Changes to a minibinder against an actinomycete glutaredoxin

The target was a glutaredoxin from Actinomycetes, or possibly one domain of it: MTHAEAVRAAAGGAVVVYWRKGCPFTARSRLVLGSRAREAVWVDVWADPDASAYVRSVDGGDEVVPTVVIGGRPHTNPSPRVVARALAARRR

The starting design was a minibinder of 73 residues: NDEPYSEAELREFDRKFNEFLANGGFARAGRLLRRLKALGKKVPRSSPAYRALMREAEAEASRADRAFEALFN

Modelled complex:
Amino acid sequence: MTHAEAVRAAAGGAVVVYWRKGCPFTARSRLVLGSRAREAVWVDVWADPDASAYVRSVDGGDEVVPTVVIGGRPHTNPSPRVVARALAARRR
Amino acid sequence: NDEPYSEAELREFDRKFNEFLANGGFARAGRLLRRLKALGKKVPRSSPAYRALMREAEAEASRADRAFEALFN
């Protein structure tokens, strides 16, 4: 999904995960989320320059992943439990 | 139903994660990413050199992710 599509999804209340391949913390979070990972919107910062720029803008200039938007607010490298709780809250 | 894992399950995930990381499971991907970041300071992301290194980094990153995921199957 593109950054532009993710911004619209986040405005609708979606949980958005900015990630890249080979990120240890992203890989850990995806495993802890299990099948719930599909409930989040995933934006690959390597594939989308606007996503890369956004992440750098919220993380003090560095491309820090995962960066997760919950309730329209960015969270730098949040614990997988925080993300799981956000997804569960949206289901109910 | 994907209820949160038990405390014991989460500790085992963390153990496997930390062990995989300590054994260098993401090391090559990390080195390629650092090279890519350094190159990006010198050339545009559209340059052939940047794109070639990006493809190499992405391929190794994918391998590392698959190797990590295989520990939990």
């Amino acid at each position: 999904m593109t950054h532009a599509e993710a911004v619209r999804a986040a405005a609708g209340g979606a949980v958005v995960v900015y990630w890249r391949k080979g990120c240890p913390f992203t890989a850990r979070s995806r495993l802890v989320l299990g099948s719930r990972a599909r409930e989040a919107v995933w934006v690959d910062v390597w594939a989308d320059p606007d996503a890369s720029a956004y992440v750098r803008s919220v993380d003090g200039g560095d491309e820090v992943v995962p960066t997760v938007v919950i309730g329209g607010r960015p969270h730098t490298n949040p614990s997988p439990r925080v993300v799981a709780r956000a997804l569960a809250a949206r289901r109910r | 139903n994907d209820e949160p894992y038990s405390e014991a399950e989460l500790r085992e995930f963390d153990r496997k994660f930390n062990e995989f990381l300590a054994n260098g499971g993401f090391a090559r991907a990390g080195r390629l990413l650092r090279r890519l970041k350094a190159l990006g300071k010198k050339v545009p992301r559209s340059s052939p050199a940047y794109r070639a290194l990006m493809r190499e980094a992405e391929a190794e990153a994918s391998r590392a992710d698959r190797a990590f995921e295989a520990l939990f199957n």

The site centred on a helical stretch of the target that included Pro24, Ala27, Arg28, Leu31 and Val32, together with the loop residues Lys21, Gly22, Trp46 and Asp62. The binder met this mix of nonpolar and charged groups with three helices and an N-terminal loop. All structures and outcomes here were computed rather than measured, with each effect judged by comparing predicted interfaces. Each round made one change to the best design so far, called the reference.

Round 1 changed Glu58 to His in the binder's third helix. The glutamate had formed a salt bridge with target Lys21 and rested against target Trp46. Predicted binding stayed about the same, and the reference was kept. Histidine touched both residues without the salt bridge, suggesting that the charge pair added little.

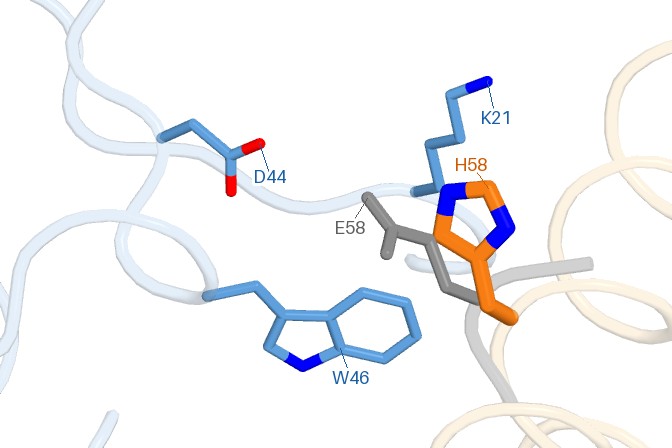
Glu58 to His near target Lys21, Asp44 and Trp46, with the old side chain gray, the new one orange and target residues blue. Dashes in these pictures mark polar contacts in a single prediction; the text follows the consensus of the predictions, so the two can differ.

Round 2 changed Asp65 to Asn, further along that helix, where the aspartate made a hydrogen bond to the backbone of target Gly22. The variant had weaker predicted binding and was set aside. Its pose was too uncertain for new contacts to be read. A charged carboxylate may accept a backbone hydrogen bond better than a neutral amide of similar shape.

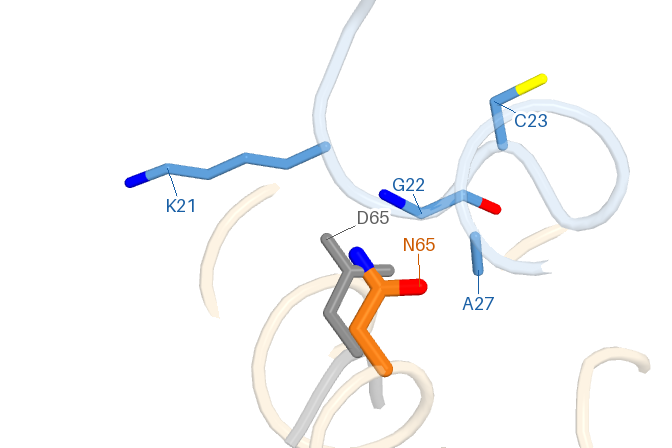
Asp65 to Asn, with target Lys21, Gly22, Cys23 and Ala27.

In round 3, the change was Ser62 to Ala, at a third-helix position that only grazed target Lys21. It made no real difference to predicted binding and was not kept. Alanine remained at the fringe of the lysine. Binder Glu58 lost its salt bridge to that same residue, another hint that the pairing was dispensable.

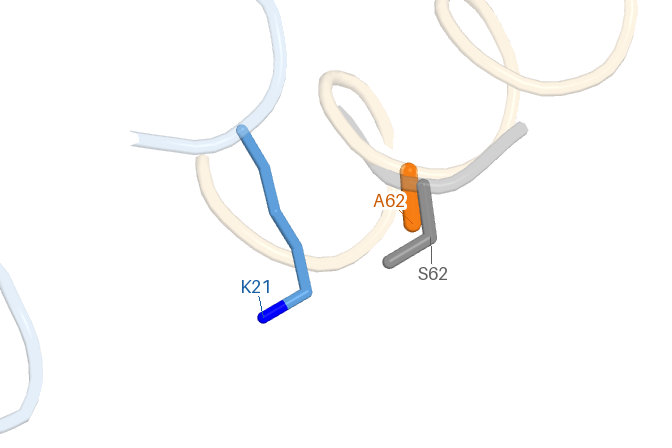
Ser62 to Ala beside target Lys21.

Round 4 changed Phe68 to Met, replacing a third-helix ring that lay against target Ala27, Arg28 and Leu31. Predicted binding held level, so phenylalanine stayed. Methionine reached the same residues, and a flexible nonpolar chain apparently covered this patch about as well as an aromatic ring.

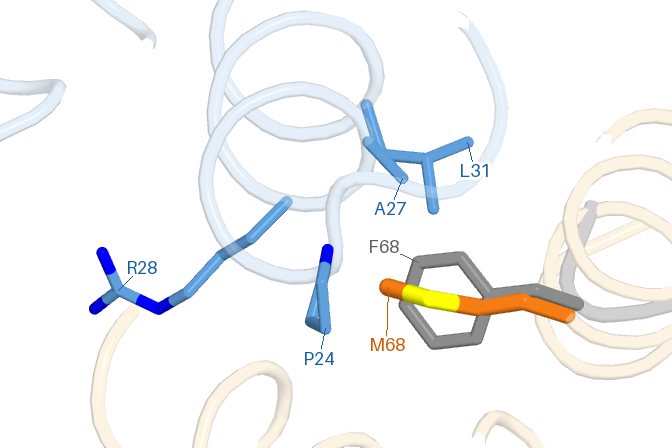
Phe68 to Met, with target Pro24, Ala27, Arg28 and Leu31.

Round 5 moved to the binder's N-terminal loop with Asp2 to Ala. The aspartate had a hydrogen bond to target Ser35 and a backbone hydrogen bond with target Arg36. Predicted binding was essentially unchanged, and the starting design remained the reference. Alanine had no lasting contact with the target, so those bonds probably contributed little, as is common where water competes for polar groups.

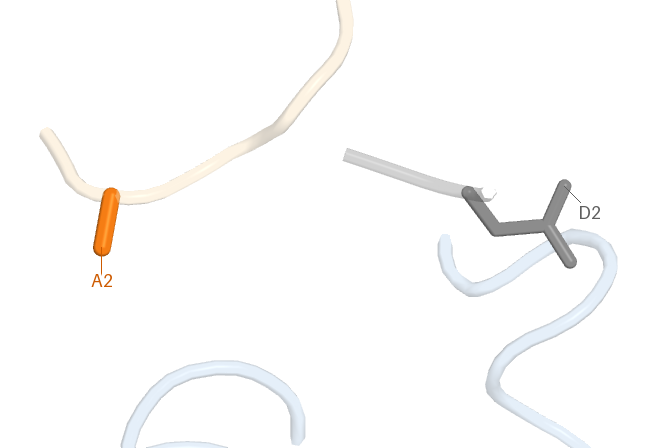
Asp2 to Ala, with the old binder overlaid on the new pose and no target residue near enough to draw.

Round 6 changed the neighbouring Glu3 to Leu. The glutamate had made only glancing contact with target Arg36. Predicted binding became much stronger, and this variant became the reference. Leucine settled against target Leu33 and Ala84, while binder Asp2 now lay against target Ala84, Arg85 and Ala88. Binder Leu10 lost its contact with target Arg81. The likely explanation was that leucine buried a nonpolar patch and anchored the loop along the target.

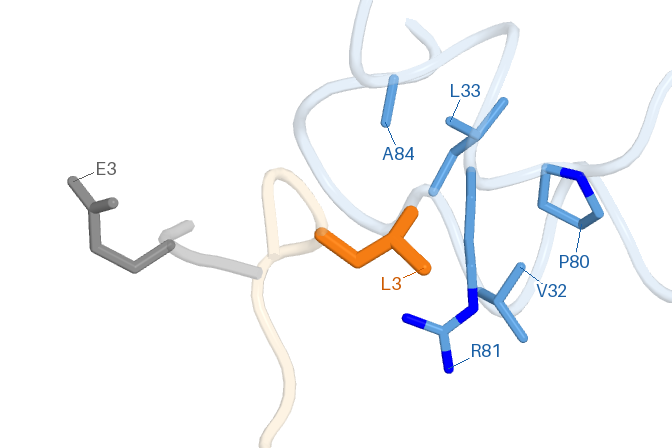
Glu3 to Leu near target Val32, Leu33, Pro80, Arg81 and Ala84, with the old binder overlaid on the new pose.

Round 7 changed Leu3 to Gly, at the position that now touched target Leu33 and Ala84. The result was far weaker predicted binding, and leucine was retained. Glycine scarcely reached target Ala84, and binder Asp2 lost its contact with that residue. With no side chain to bury and a more flexible backbone, glycine probably could not hold the loop in place.

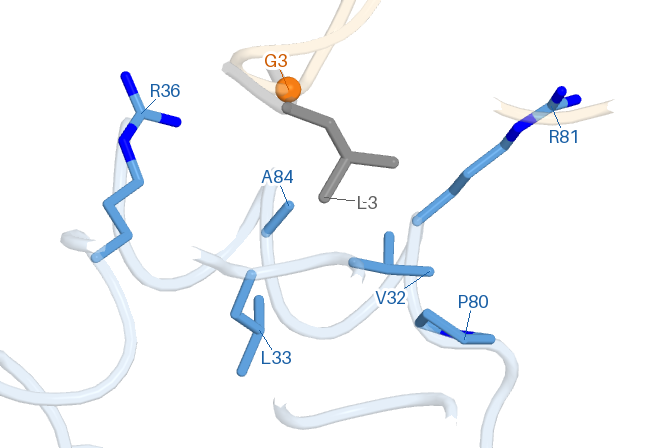
Leu3 to Gly, with target Val32, Leu33, Arg36, Pro80, Arg81 and Ala84.

In round 8, Phe26 to Met altered a second-helix residue that sat against target Gly22, Pro24 and Ala27. Predicted binding weakened sharply, and the change was dropped. Methionine kept the contacts with Gly22 and Pro24 but missed Ala27. Elsewhere, binder Tyr5 and Phe13 gained contacts with target Leu31, while binder Asp2 and Asp65 parted from target Arg85 and Lys21, respectively. The broad, rigid ring seemed to matter for seating the binder here, although the same substitution had been tolerated at position 68.

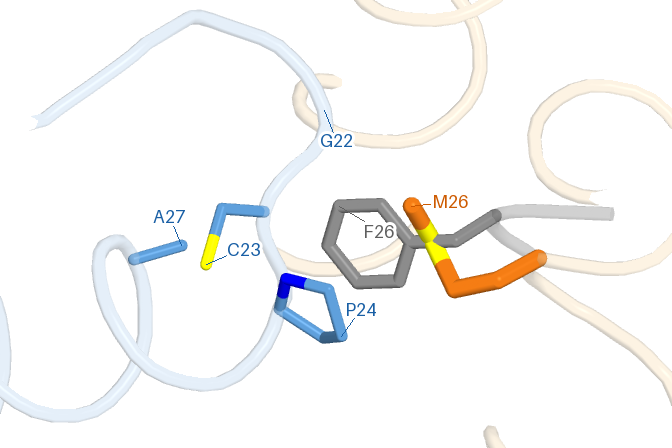
Phe26 to Met beside target Gly22, Cys23, Pro24 and Ala27.

Round 9 changed the binder's Leu33 to Arg, also in the second helix. The leucine had touched target Arg20 and Trp46. Predicted binding was stronger, and the new reference carried both Leu3 and Arg33. Arginine kept both contacts, although it brought a positive charge close to target Arg20. Its long chain and flat guanidinium group can lie well against tryptophan, but the contacts seen in this round did not clearly explain the gain.

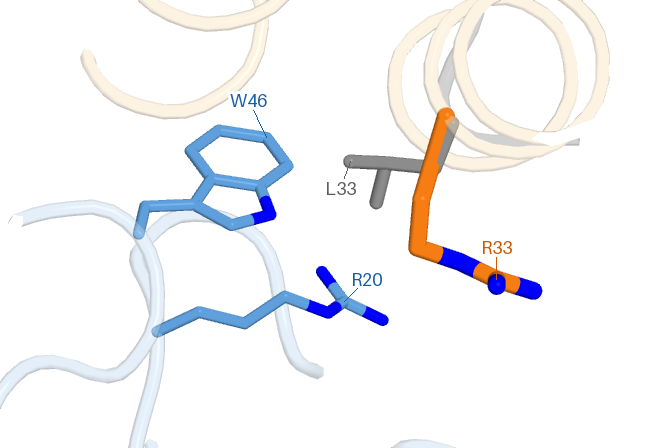
Binder Leu33 to Arg, with target Arg20 and Trp46.

Round 10 changed Leu3 to Asp. In the current reference, this leucine nestled among target Val32, Leu33, Pro80, Arg81 and Ala84. Binding was predicted to be much weaker, so leucine stayed. Aspartate merely brushed target Arg36. Binder Asp2 came away from target Ala84 and Arg85, and binder Pro4 from target Leu33, although binder Glu69 gained contact with target Leu31. A carboxylate is costly to bury, and together with the glutamate and glycine results, this pointed to a need for nonpolar bulk at position 3.

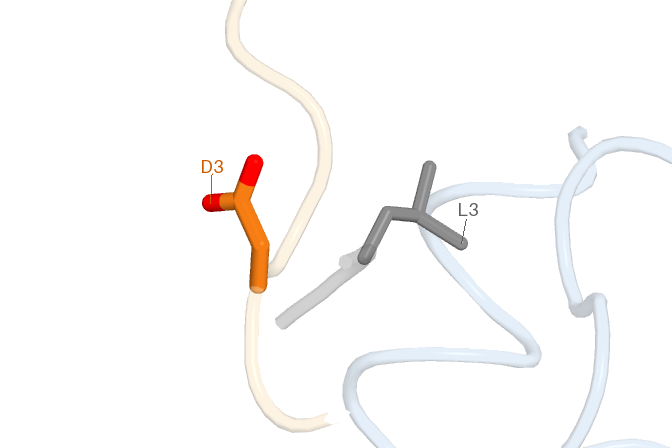
Leu3 to Asp, with the old binder overlaid on the new pose and no target residue near enough to draw.

Round 11 changed Glu7 to Met in the first helix, where the glutamate formed a salt bridge with target Arg81. This weakened predicted binding and was not carried forward. Methionine found no steady partner, and binder Leu10 lost contact with target Val32, while binder Glu69 again met target Leu31. Unlike the charge pair at position 58, this one appeared useful, perhaps because it held the start of the helix near the target.

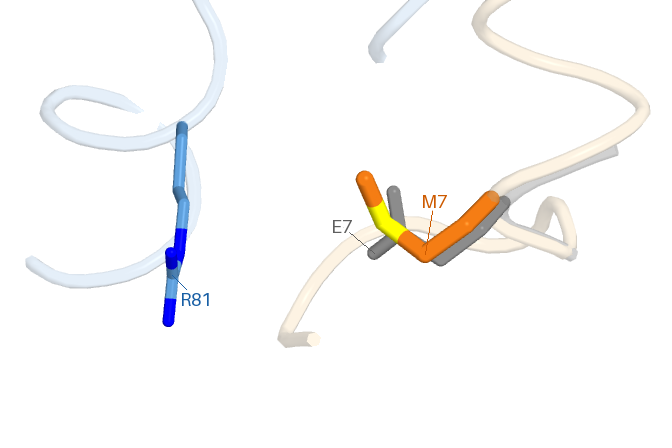
Glu7 to Met beside target Arg81.

In round 12, Phe68 to Leu revisited the ring lying on target Ala27, Arg28 and Leu31. Predicted binding was comparable to that of the reference, which stayed in place. Leucine touched Ala27 and Leu31 but not Arg28, and binder Glu69 picked up a contact with target Leu31. As with methionine, a sizeable nonpolar side chain seemed sufficient here.

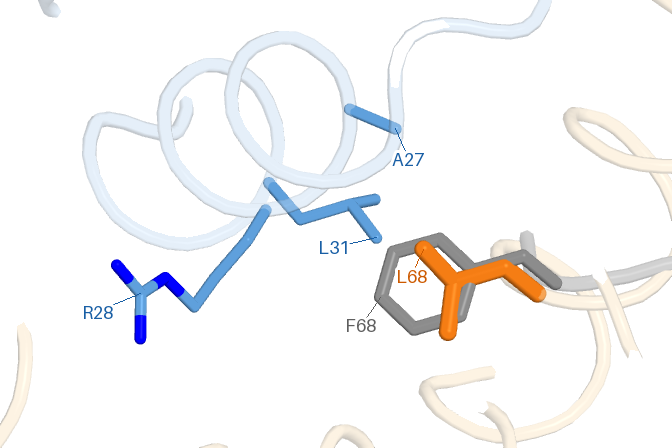
Phe68 to Leu, with target Ala27, Arg28 and Leu31.

Round 13 changed Ala61 to Gly in the third helix, where alanine had rested against target Lys21 and Trp46. Stronger predicted binding followed, and Gly61 joined Leu3 and Arg33 in the reference. Glycine only skimmed target Lys21 and Gly22, and binder Glu58 now lay near the similarly charged target Asp44. These contacts did not account for the gain, and glycine usually destabilises a helix. One possibility was that removing the methyl group eased a tight fit.

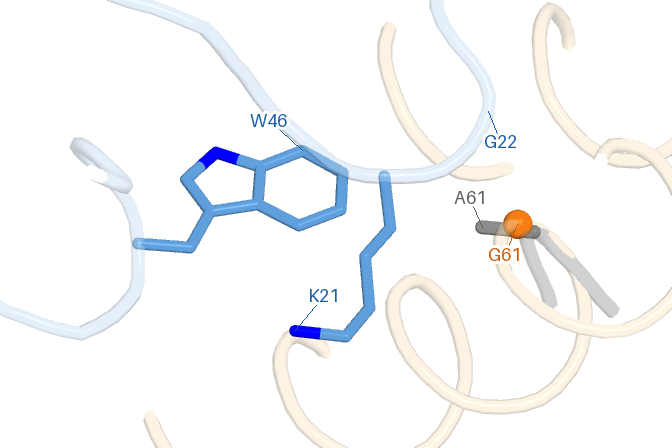
Ala61 to Gly near target Lys21, Gly22 and Trp46.

Round 14 changed Ala57 to Val, one helical turn earlier, where alanine touched target Trp46. Predicted binding was far weaker, and alanine was kept. Valine still contacted the tryptophan, but binder Leu36 no longer did. The larger, branched side chain may have crowded the ring and disturbed the surrounding fit, and valine is also less suited to a helix than alanine.

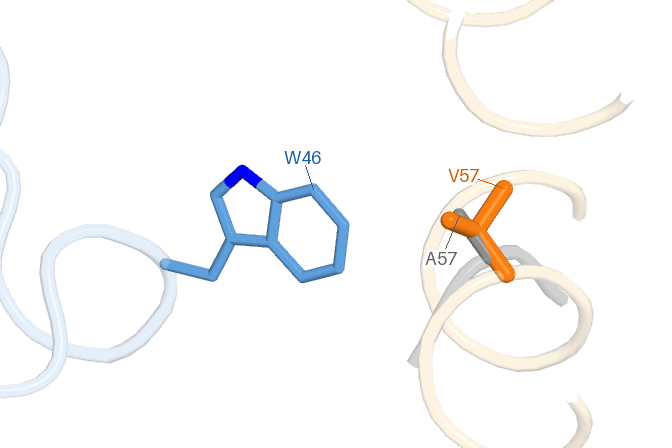
Ala57 to Val beside target Trp46.

Round 15 changed Leu21 to Arg at a first-helix position in contact with target Pro24. Predicted binding hardly moved, and the reference stood. Arginine also lay against the proline, though binder Phe26 lost its contact with target Gly22. The hydrocarbon portion of arginine probably stood in for leucine, leaving the charge free to face water.

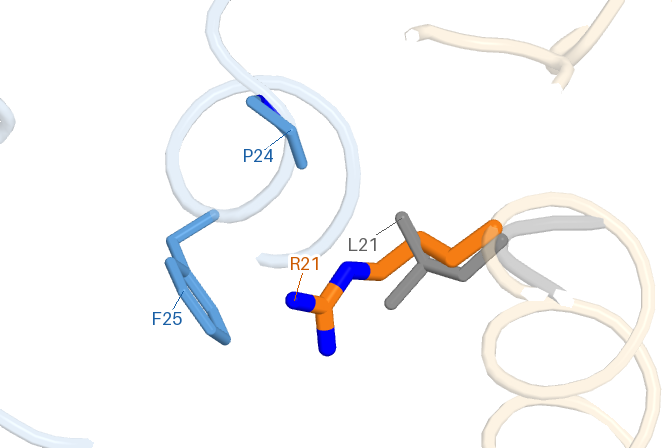
Leu21 to Arg, with target Pro24 and Phe25.

In round 16, the change was Ser62 to Gln, where serine still made only marginal contact with target Lys21. There was no appreciable shift in predicted binding, and serine stayed. The longer glutamine made fuller contact with the lysine, a reminder that an added contact need not improve an interface.

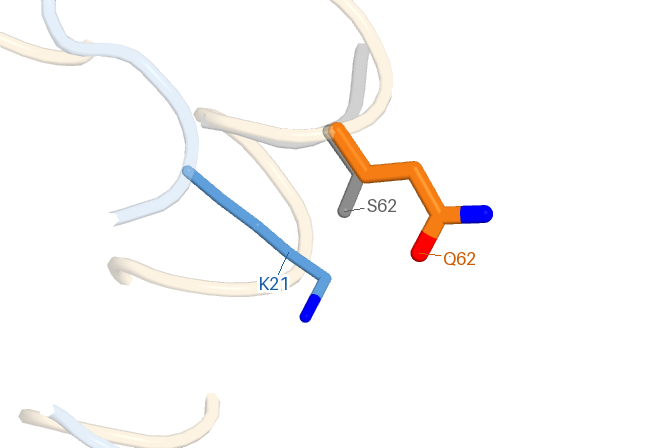
Ser62 to Gln beside target Lys21.

Round 17 repeated Ser62 to Ala at the edge of target Lys21, now in a binder carrying Leu3, Arg33 and Gly61. Predicted binding again remained about level, and the change was not kept. Alanine touched the lysine as lightly as serine had, so this position appeared to contribute little in either background.

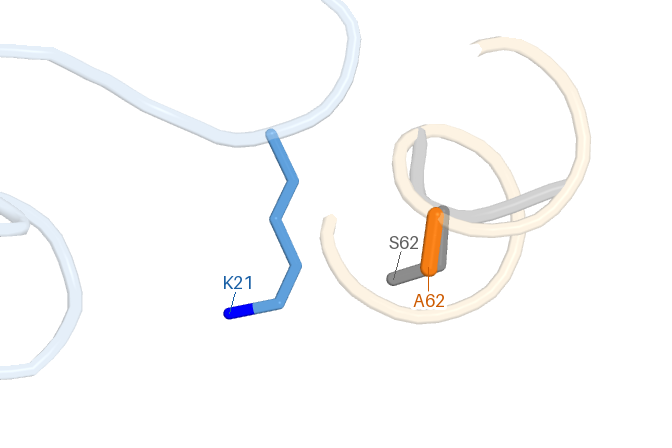
Ser62 to Ala, shown with target Lys21.

The best design overall was the reference from round 13, which combined Glu3 to Leu, Leu33 to Arg and Ala61 to Gly. Its predicted binding was much stronger than that of the start, and its interface was modelled with confidence. Its sequence was: NDLPYSEAELREFDRKFNEFLANGGFARAGRLRRRLKALGKKVPRSSPAYRALMREAEAEGSRADRAFEALFN

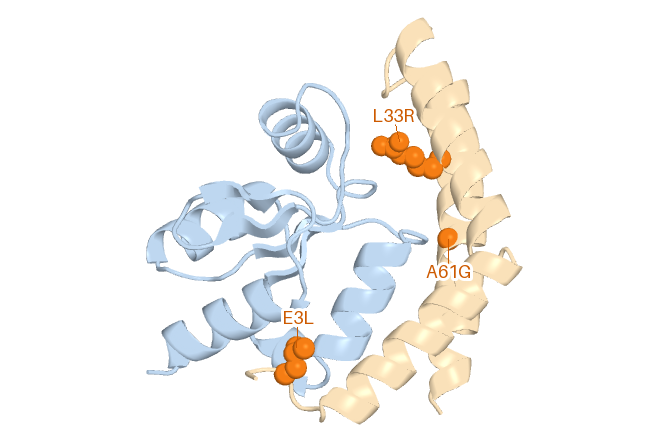
The whole final complex, with the target pale blue, the binder pale orange and the side chains that differ from the start as orange spheres.

The predictions most clearly favoured a substantial nonpolar side chain at binder position 3, where leucine filled the patch formed by target Val32, Leu33, Pro80, Arg81 and Ala84. They also favoured phenylalanine at position 26, over target Gly22, Pro24 and Ala27, and acidic residues at positions 7 and 65, facing target Arg81 and the backbone of target Gly22, respectively.

Around target Trp46, the predictions preferred small residues on the third helix, alanine at 57 and glycine at 61, with arginine at 33 on the second. In the final model, binder Arg33 also formed a salt bridge with target Asp62 and a hydrogen bond to the backbone of target Glu63, which may have offset its closeness to target Arg20. Binder Phe13, Asp14, Phe17, Lys37, Met54 and Phe72 were among the other residues at the interface, but their importance went untested.

Binder positions 21, 58 and 62 tolerated the changes tried, as did position 2 in the starting design, and position 68 accepted other sizeable nonpolar residues. The choices to avoid, according to the predictions, were an acid or glycine at 3, methionine at 7 or 26, the extra bulk of valine at 57, and a neutral amide in place of the carboxylate at 65.